Client: My target is an intracellular bacterial protease/amidase. The site mixes greasy helical side chains with charged groups and polar loops, so a binder must displace water without stranding hydrogen-bonding groups. How does a nanobody manage that?

The target sequence is: MNEHENIIRRQPKHMYPKKRVLCLVSNASLLHGISVGFFAEEMTRPFFDFIQAGYDVDLCSPKGGEVKFDAHSDPENPDGAYPNDLISIGFRHHNVFGKLLQNSKTIEEIDINNYDAVCVAGGGAPLLTFKDDEKLHKLIADFYEAGKITCLICHGTSLLLWVKLSNGKLLADGKTWTGFADSEEDIINKMFGMTVNDYTIETEARKNPNTKFEVAGPLEPFAVRDGRLITAQQQHSSFLASQLVIEALSE

The starting nanobody is: EVQLVESGGGLVQPGGSLTLSCAASGFTVSDYAFAWYRQAPGKKRELVAGIFFGGPTYYMDSVKGRFTISRDNAKNSVYLQMNSLRAEDTAVYYCARIDLSKRRGAYDIDSWGQGTLVTVSS

Here is the predicted structure of the unmutated complex.
Amino acid sequence: MNEHENIIRRQPKHMYPKKRVLCLVSNASLLHGISVGFFAEEMTRPFFDFIQAGYDVDLCSPKGGEVKFDAHSDPENPDGAYPNDLISIGFRHHNVFGKLLQNSKTIEEIDINNYDAVCVAGGGAPLLTFKDDEKLHKLIADFYEAGKITCLICHGTSLLLWVKLSNGKLLADGKTWTGFADSEEDIINKMFGMTVNDYTIETEARKNPNTKFEVAGPLEPFAVRDGRLITAQQQHSSFLASQLVIEALSE
Amino acid sequence: EVQLVESGGGLVQPGGSLTLSCAASGFTVSDYAFAWYRQAPGKKRELVAGIFFGGPTYYMDSVKGRFTISRDNAKNSVYLQMNSLRAEDTAVYYCARIDLSKRRGAYDIDSWGQGTLVTVSS
Repeated sequence: MNEHENIIRRQPKHMYPKKRVLCLVSNASLLHGISVGFFAEEMTRPFFDFIQAGYDVDLCSPKGGEVKFDAHSDPENPDGAYPNDLISIGFRHHNVFGKLLQNSKTIEEIDINNYDAVCVAGGGAPLLTFKDDEKLHKLIADFYEAGKITCLICHGTSLLLWVKLSNGKLLADGKTWTGFADSEEDIINKMFGMTVNDYTIETEARKNPNTKFEVAGPLEPFAVRDGRLITAQQQHSSFLASQLVIEALSE
Repeated sequence: EVQLVESGGGLVQPGGSLTLSCAASGFTVSDYAFAWYRQAPGKKRELVAGIFFGGPTYYMDSVKGRFTISRDNAKNSVYLQMNSLRAEDTAVYYCARIDLSKRRGAYDIDSWGQGTLVTVSS
């Protein structure tokens, strides 16, 4: 049974202060000499789902400024795999939202008290750029500890390998969550003819006996909600992730 | 039955204007995103402009500032206002419905209209 096929709920416009969601993406980096960024759909789909729900939505990155779609995910890259991602095309060409790709907020200018949720995209850069970013780890911990909804997608779920709460425990301890599967890393490795990432989320997650890491089949939509923590396996799960956030914010 | 019927095409001089209409039946326009595509003879079909439910619009660079997409929920219709037309705008124009609610990341256009021909020539 696919309960998501039957109903799309649209929240009415509210007479009271709107919910506000922070979309967070990685800055570009180099992986094997190739520029990588964030996976386009994993930001643009939730962004538009939140706009459609009547929320205010901001875009940030650890360094601020220009952010880039992964080439593979970019619908306008002739060598990419997702030429029909009309939401990402629409985002880039929108006269207001498209400018956010050149002028994202930095995480230093984020006041978490202004937001009800954070939604973190994955892509090629997060395994490189999130691992040692202690300011980003603290931001995510602060969001979670302030009672905000925390949503992580794909390689963005790598943050659960490192983010510790104020009590010194990992945010992920005692949680059920998902992330980019090793079966999906195998697909990437075959595409590139090499082992692309030095480590993988599933392999590292399963070393921690205090969490329950789950995945569906490769490239299957799958997302998990455990209280205020929402995680999604990969780009095809972006709609499920945004719907879980919207549902949590309506409680 | 879901149907999209384009109208309003025709012959127009360079610099002129046309309004294309896309009348929808069998579903409610406000529940979907829409796009206009065009196909010139011998060329691939190309995206022109789109509108998301909730109202945001976007335009490809070749038409930005000249074309305006809009939606009228009461008439269950989508429109493309085309101004400052040029010879390179000559094409068959198609209205497309986009279902964003059920798909994995790659979006399928789930319905096309039959197209309406726009010819821009002196």

Consultant: We can compare substitutions against the template, meaning the best design so far. All structures and binding effects here are computed, not measured. Numbering runs sequentially along each chain, without an antibody scheme.

Client: Is p.Phe52Thr, in CDR2, a predicted improvement or regression?

Consultant: A regression. An aromatic ring gives way to a small polar group, but neither the start nor this variant can be placed reliably on the target, so contacts offer no explanation.

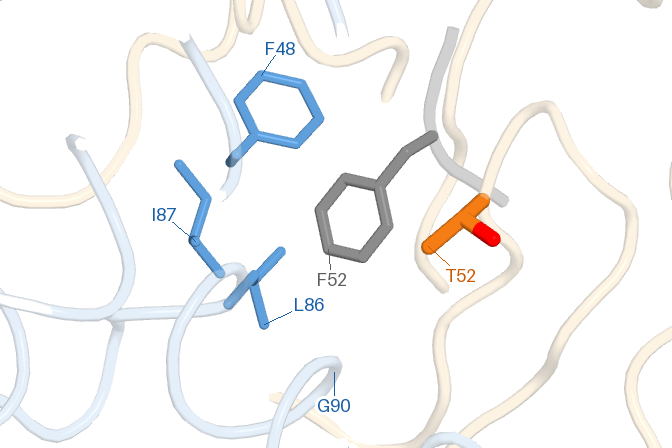
Here p.Phe52Thr appears with target Phe48, Leu86, Ile87 and Gly90, with the old side chain gray, the new one orange and target residues blue. In every panel, a dashed line is a polar contact in that particular model; the discussion ignores those that don't recur across predictions.

Client: How does p.Thr57Ile, also in CDR2, rate: helps, hurts or neutral?

Consultant: It is predicted to hurt. Hydrocarbon replaces a hydroxyl, but the binding geometry remains uncertain, and so does the cause.

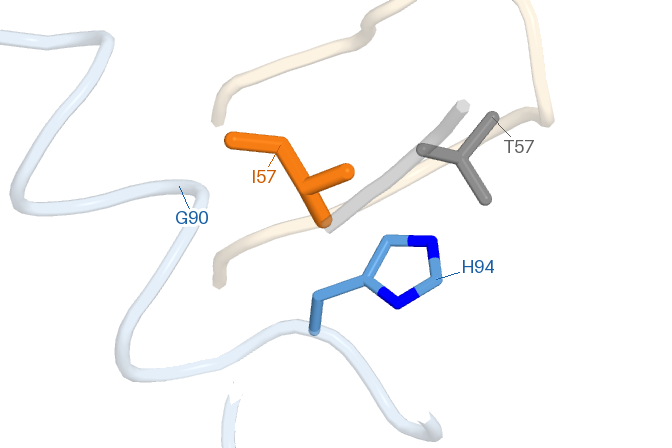
The p.Thr57Ile substitution is shown with target Gly90 and His94.

Client: Gain, loss or no change from p.Ala106Met in CDR3?

Consultant: A predicted loss. The longer, flexible side chain yields no dependable complex to interpret.

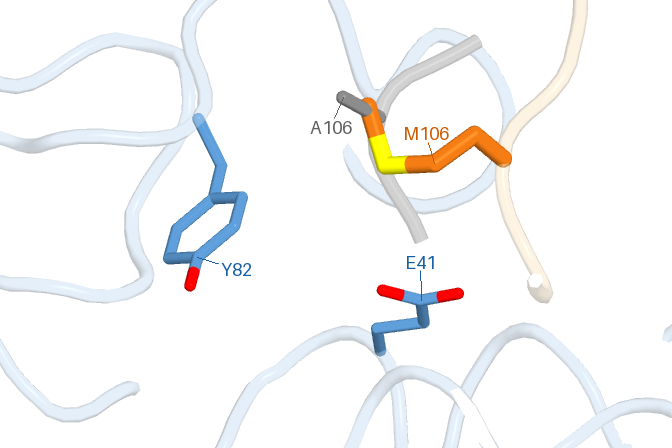
The p.Ala106Met substitution is shown with target Glu41 and Tyr82.

Client: Does p.Ala106Lys bind more tightly than the template?

Consultant: No, less tightly, by prediction. Adding positive charge also leaves the docking unresolved, and the start remains the template.

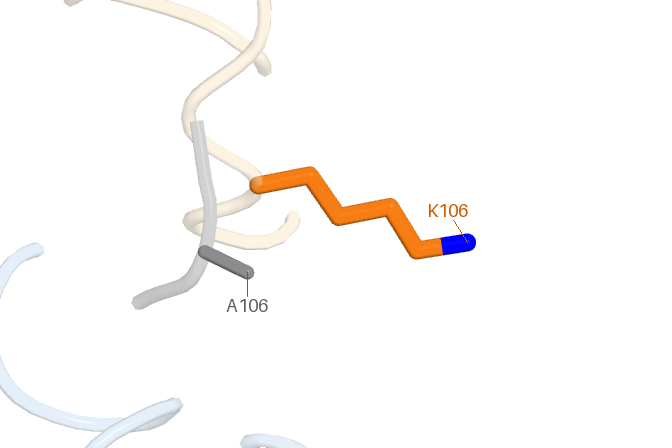
For p.Ala106Lys, the old binder is laid onto the new pose, with no target residue close enough to draw.

Client: Is p.Pro56Ile, in CDR2, an improvement or a regression?

Consultant: A predicted improvement, and it becomes the template. The nanobody now has a credible placement, with its Ile56 against target Phe48 and Ile51. Branched hydrocarbon plausibly suits that greasy helical patch, though releasing proline's backbone constraint may also matter.

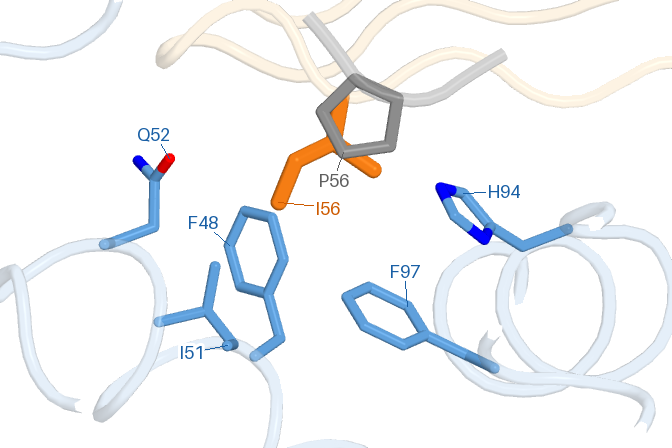
The p.Pro56Ile substitution is shown with target Phe48, Ile51 and Phe97.

Client: Does p.Arg103Pro, in CDR3, help or hurt?

Consultant: It helps in the prediction and is carried forward. Arginine only grazes target Pro221 and His236. Proline rests against target Phe239, and the backbones of binder Pro103 and Lys102 both hydrogen-bond to target Arg45, although binder Arg104 leaves target Pro221. The ring may hold the loop in a useful shape.

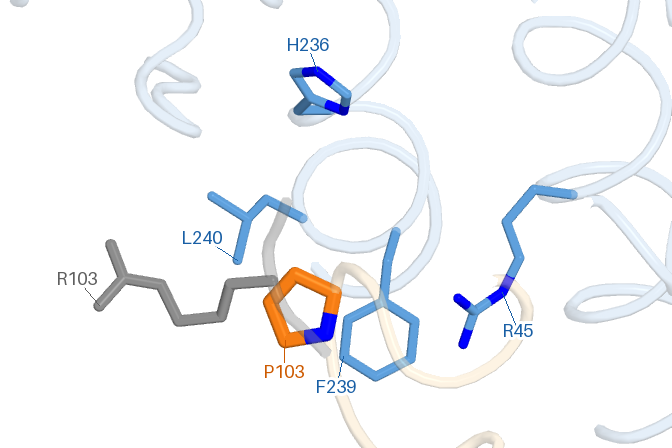
The p.Arg103Pro substitution is shown with target Arg45, His236 and Phe239.

Client: Gain, loss or no change from p.Ile98Lys in CDR3?

Consultant: A large predicted loss. Isoleucine sits against target Leu86, whereas the lysine variant has no trustworthy placement. Burying a charge beside leucine is probably costly.

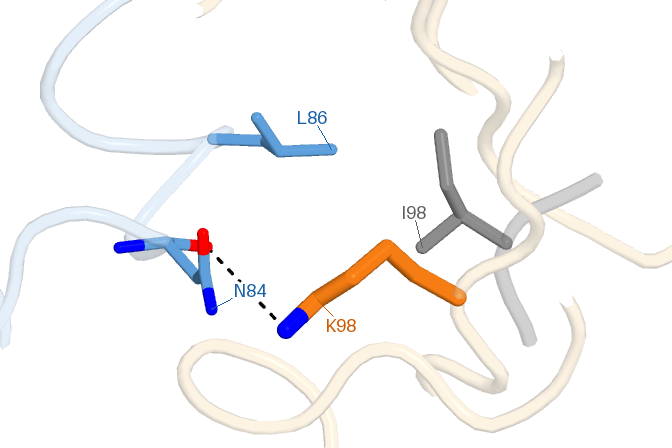
The p.Ile98Lys substitution is shown with target Asn84 and Leu86.

Client: Is p.Thr57Leu expected to bind more tightly than the template?

Consultant: No, far less tightly. Threonine merely brushes target His94, yet with leucine the complex becomes uncertain. So faint a contact doesn't explain the drop.

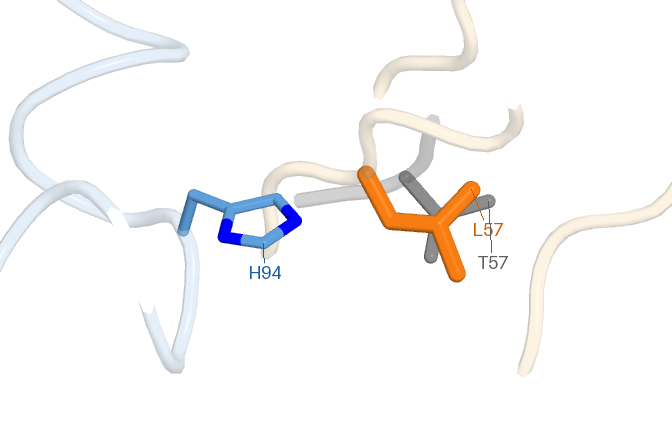
The p.Thr57Leu variant is laid onto the earlier design's pose beside target His94.

Client: Is p.Tyr58Phe, in CDR2, an improvement or a regression?

Consultant: A large predicted improvement, giving a new template. Phenylalanine keeps tyrosine's contacts with target Gly90 and His93 and adds Leu86. Without a hydroxyl that needs water or a partner, the ring may settle better into this largely nonpolar surface.

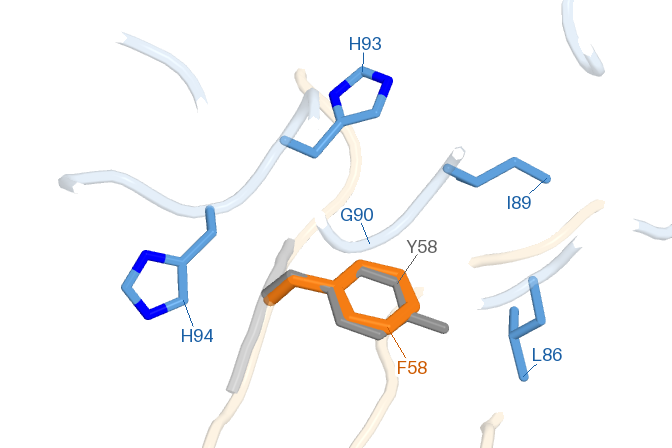
The p.Tyr58Phe substitution is shown with target Leu86, Gly90 and His93.

Client: How would you rate p.Phe58Gln?

Consultant: It hurts predicted binding badly. The ring lying across target Leu86, Gly90 and His93 is gone, and no reliable arrangement remains. A flexible amide presumably cannot replace that flat face.

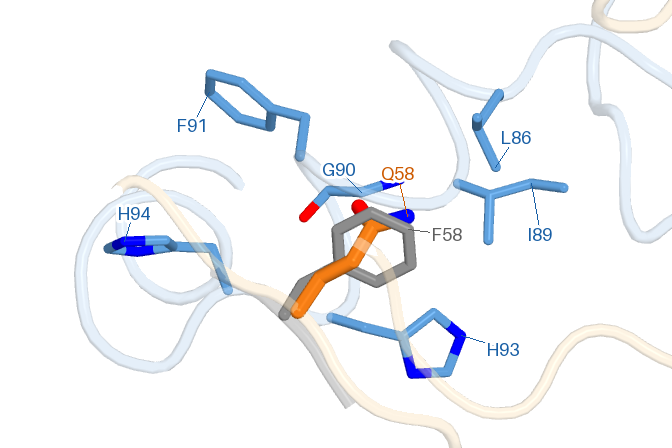
The p.Phe58Gln variant is laid onto the earlier design's pose beside target Leu86, Gly90 and His93.

Client: Gain, loss or no change from p.Pro103Trp?

Consultant: A large computed loss. Tryptophan reaches target Pro221 and His236 but gives up proline's contact with Phe239 and backbone bond to Arg45. The nanobody shifts, and its Arg104 stops packing against target His236. The bulk seems to disturb the loop's fit.

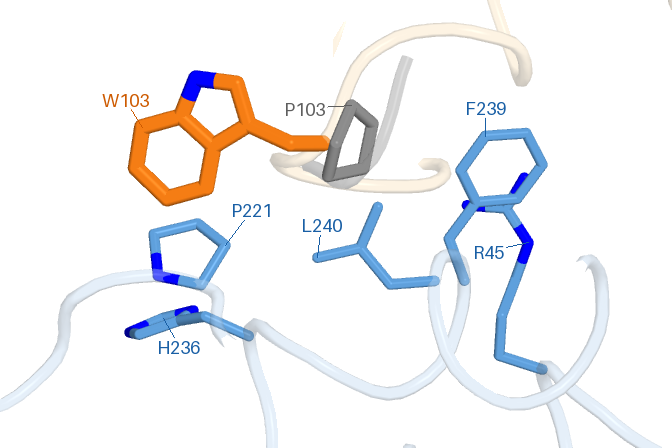
The p.Pro103Trp substitution is shown with target Arg45, Pro221, His236 and Phe239.

Client: Does p.Ile98Tyr bind more tightly than the template?

Consultant: Yes, it is predicted to, and it is kept. Tyrosine retains the contact with target Leu86 and adds a hydrogen bond to the backbone of target Asn84, apparently suiting a border between greasy and polar surfaces. As the nanobody shifts, its Pro103 meets target Pro221, its Ile109 meets target Asn84, and its Tyr107 hydrogen-bonds to target His236. In exchange, binder Ile56 leaves target Ile51, and binder Pro103 loses its bond to target Arg45.

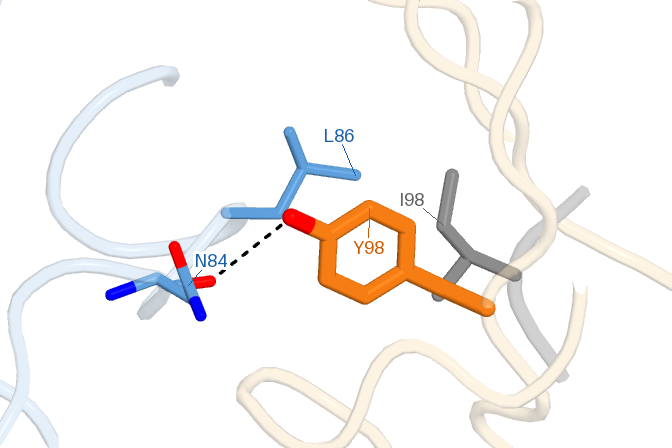
The p.Ile98Tyr substitution is shown with target Asn84 and Leu86.

Client: On this template, is p.Phe58Gln an improvement or a regression?

Consultant: A large predicted regression. In this trial glutamine touches target Gly90 and hydrogen-bonds to its backbone, but loses the ring's contacts with Leu86 and His93. Binder Met60 and Leu100 also part from target Ile89 and Ile87, respectively, and binder Lys102 loses its bond to target Arg45. The new hydrogen bond appears to be poor compensation.

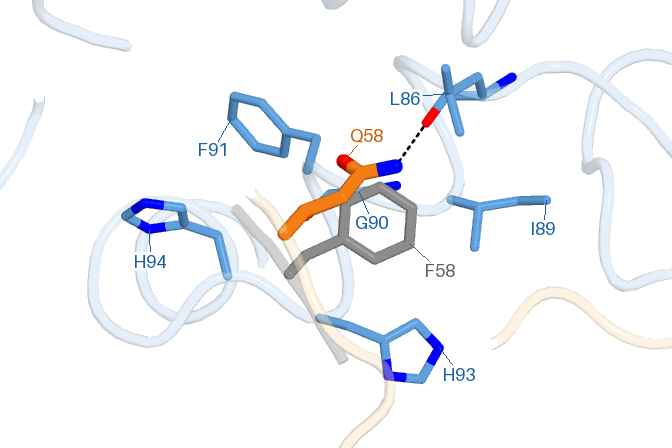
The p.Phe58Gln substitution is shown with target Leu86, Ile89, Gly90 and His93.

Client: Does p.Ala35Met, in CDR1, help, hurt or neither?

Consultant: It is predicted to hurt. Methionine presses against target Leu86, which alanine scarcely reaches, and binder Phe52 and Ile56 pick up target Gly90 and Ile51, respectively. However, binder Leu47 and Phe58 lose Leu86, and binder Tyr107 loses its bond to target His236. Methionine may crowd out better-placed neighbours.

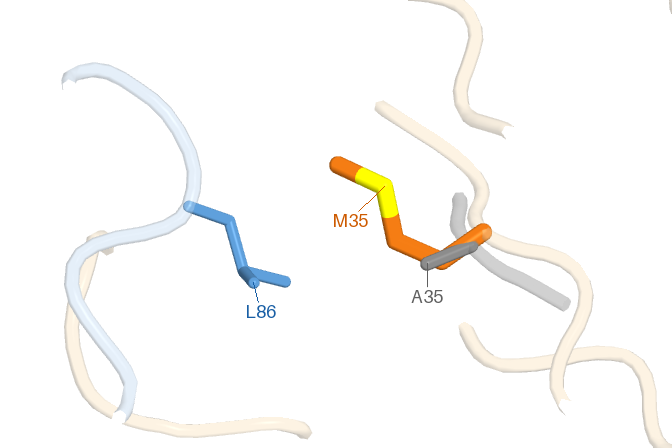
The p.Ala35Met substitution is shown with target Leu86.

Client: Gain, loss or no change from p.Tyr59Asn in CDR2?

Consultant: Essentially no predicted change, so the template stays. Either side chain only skims target His93. Binder Tyr107 loses its bond to target His236, and binder Ile109 leaves target Asn84, without evident cost.

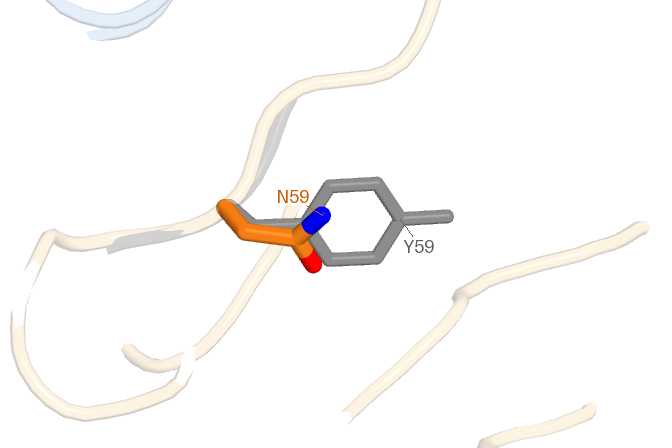
The p.Tyr59Asn substitution is shown with no target residue close enough to draw.

Client: Which design ranks highest overall?

Consultant: The one carrying p.Pro56Ile + p.Tyr58Phe + p.Ile98Tyr + p.Arg103Pro. Its predicted binding is far better than the start's, and its interface is modelled with confidence.

Its sequence is: EVQLVESGGGLVQPGGSLTLSCAASGFTVSDYAFAWYRQAPGKKRELVAGIFFGGITFYMDSVKGRFTISRDNAKNSVYLQMNSLRAEDTAVYYCARYDLSKPRGAYDIDSWGQGTLVTVSS

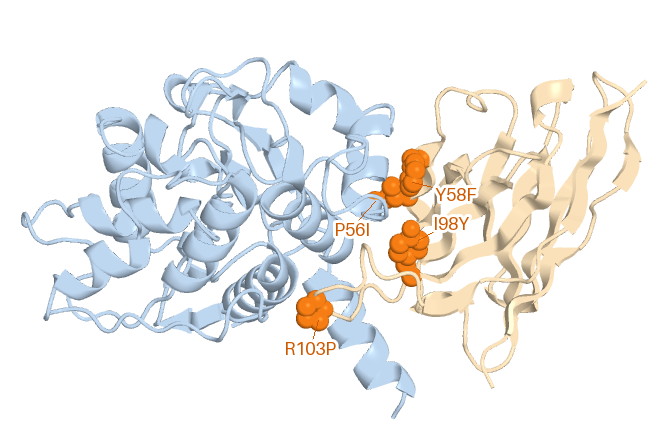
The whole final complex shows the target in pale blue and the binder in pale orange, with side chains that differ from the start as orange spheres.

Client: What does this target want from a binder?

Consultant: The predictions favor nonpolar coverage of the target's helices. Binder position 56 suits a branched hydrocarbon against target Phe48 and Phe97, and position 58 a plain aromatic ring across target Leu86, Gly90 and His93. Binder Phe52 and framework residues Leu47 and Met60 extend that surface.

In CDR3, they favor tyrosine at 98, joining packing on target Leu86 to a hydrogen bond with the Asn84 backbone, and compact proline at 103 against target Pro221 and Phe239. Nearby, the backbones of binder Leu100 and Lys102 engage target Arg45, while binder Arg104 and Tyr107 hydrogen-bond to target His236.

They disfavor lysine at binder position 98, glutamine at 58, tryptophan at 103 and methionine at 35. For less clear reasons, they also favor keeping binder Phe52, Thr57 and Ala106 over the replacements tried.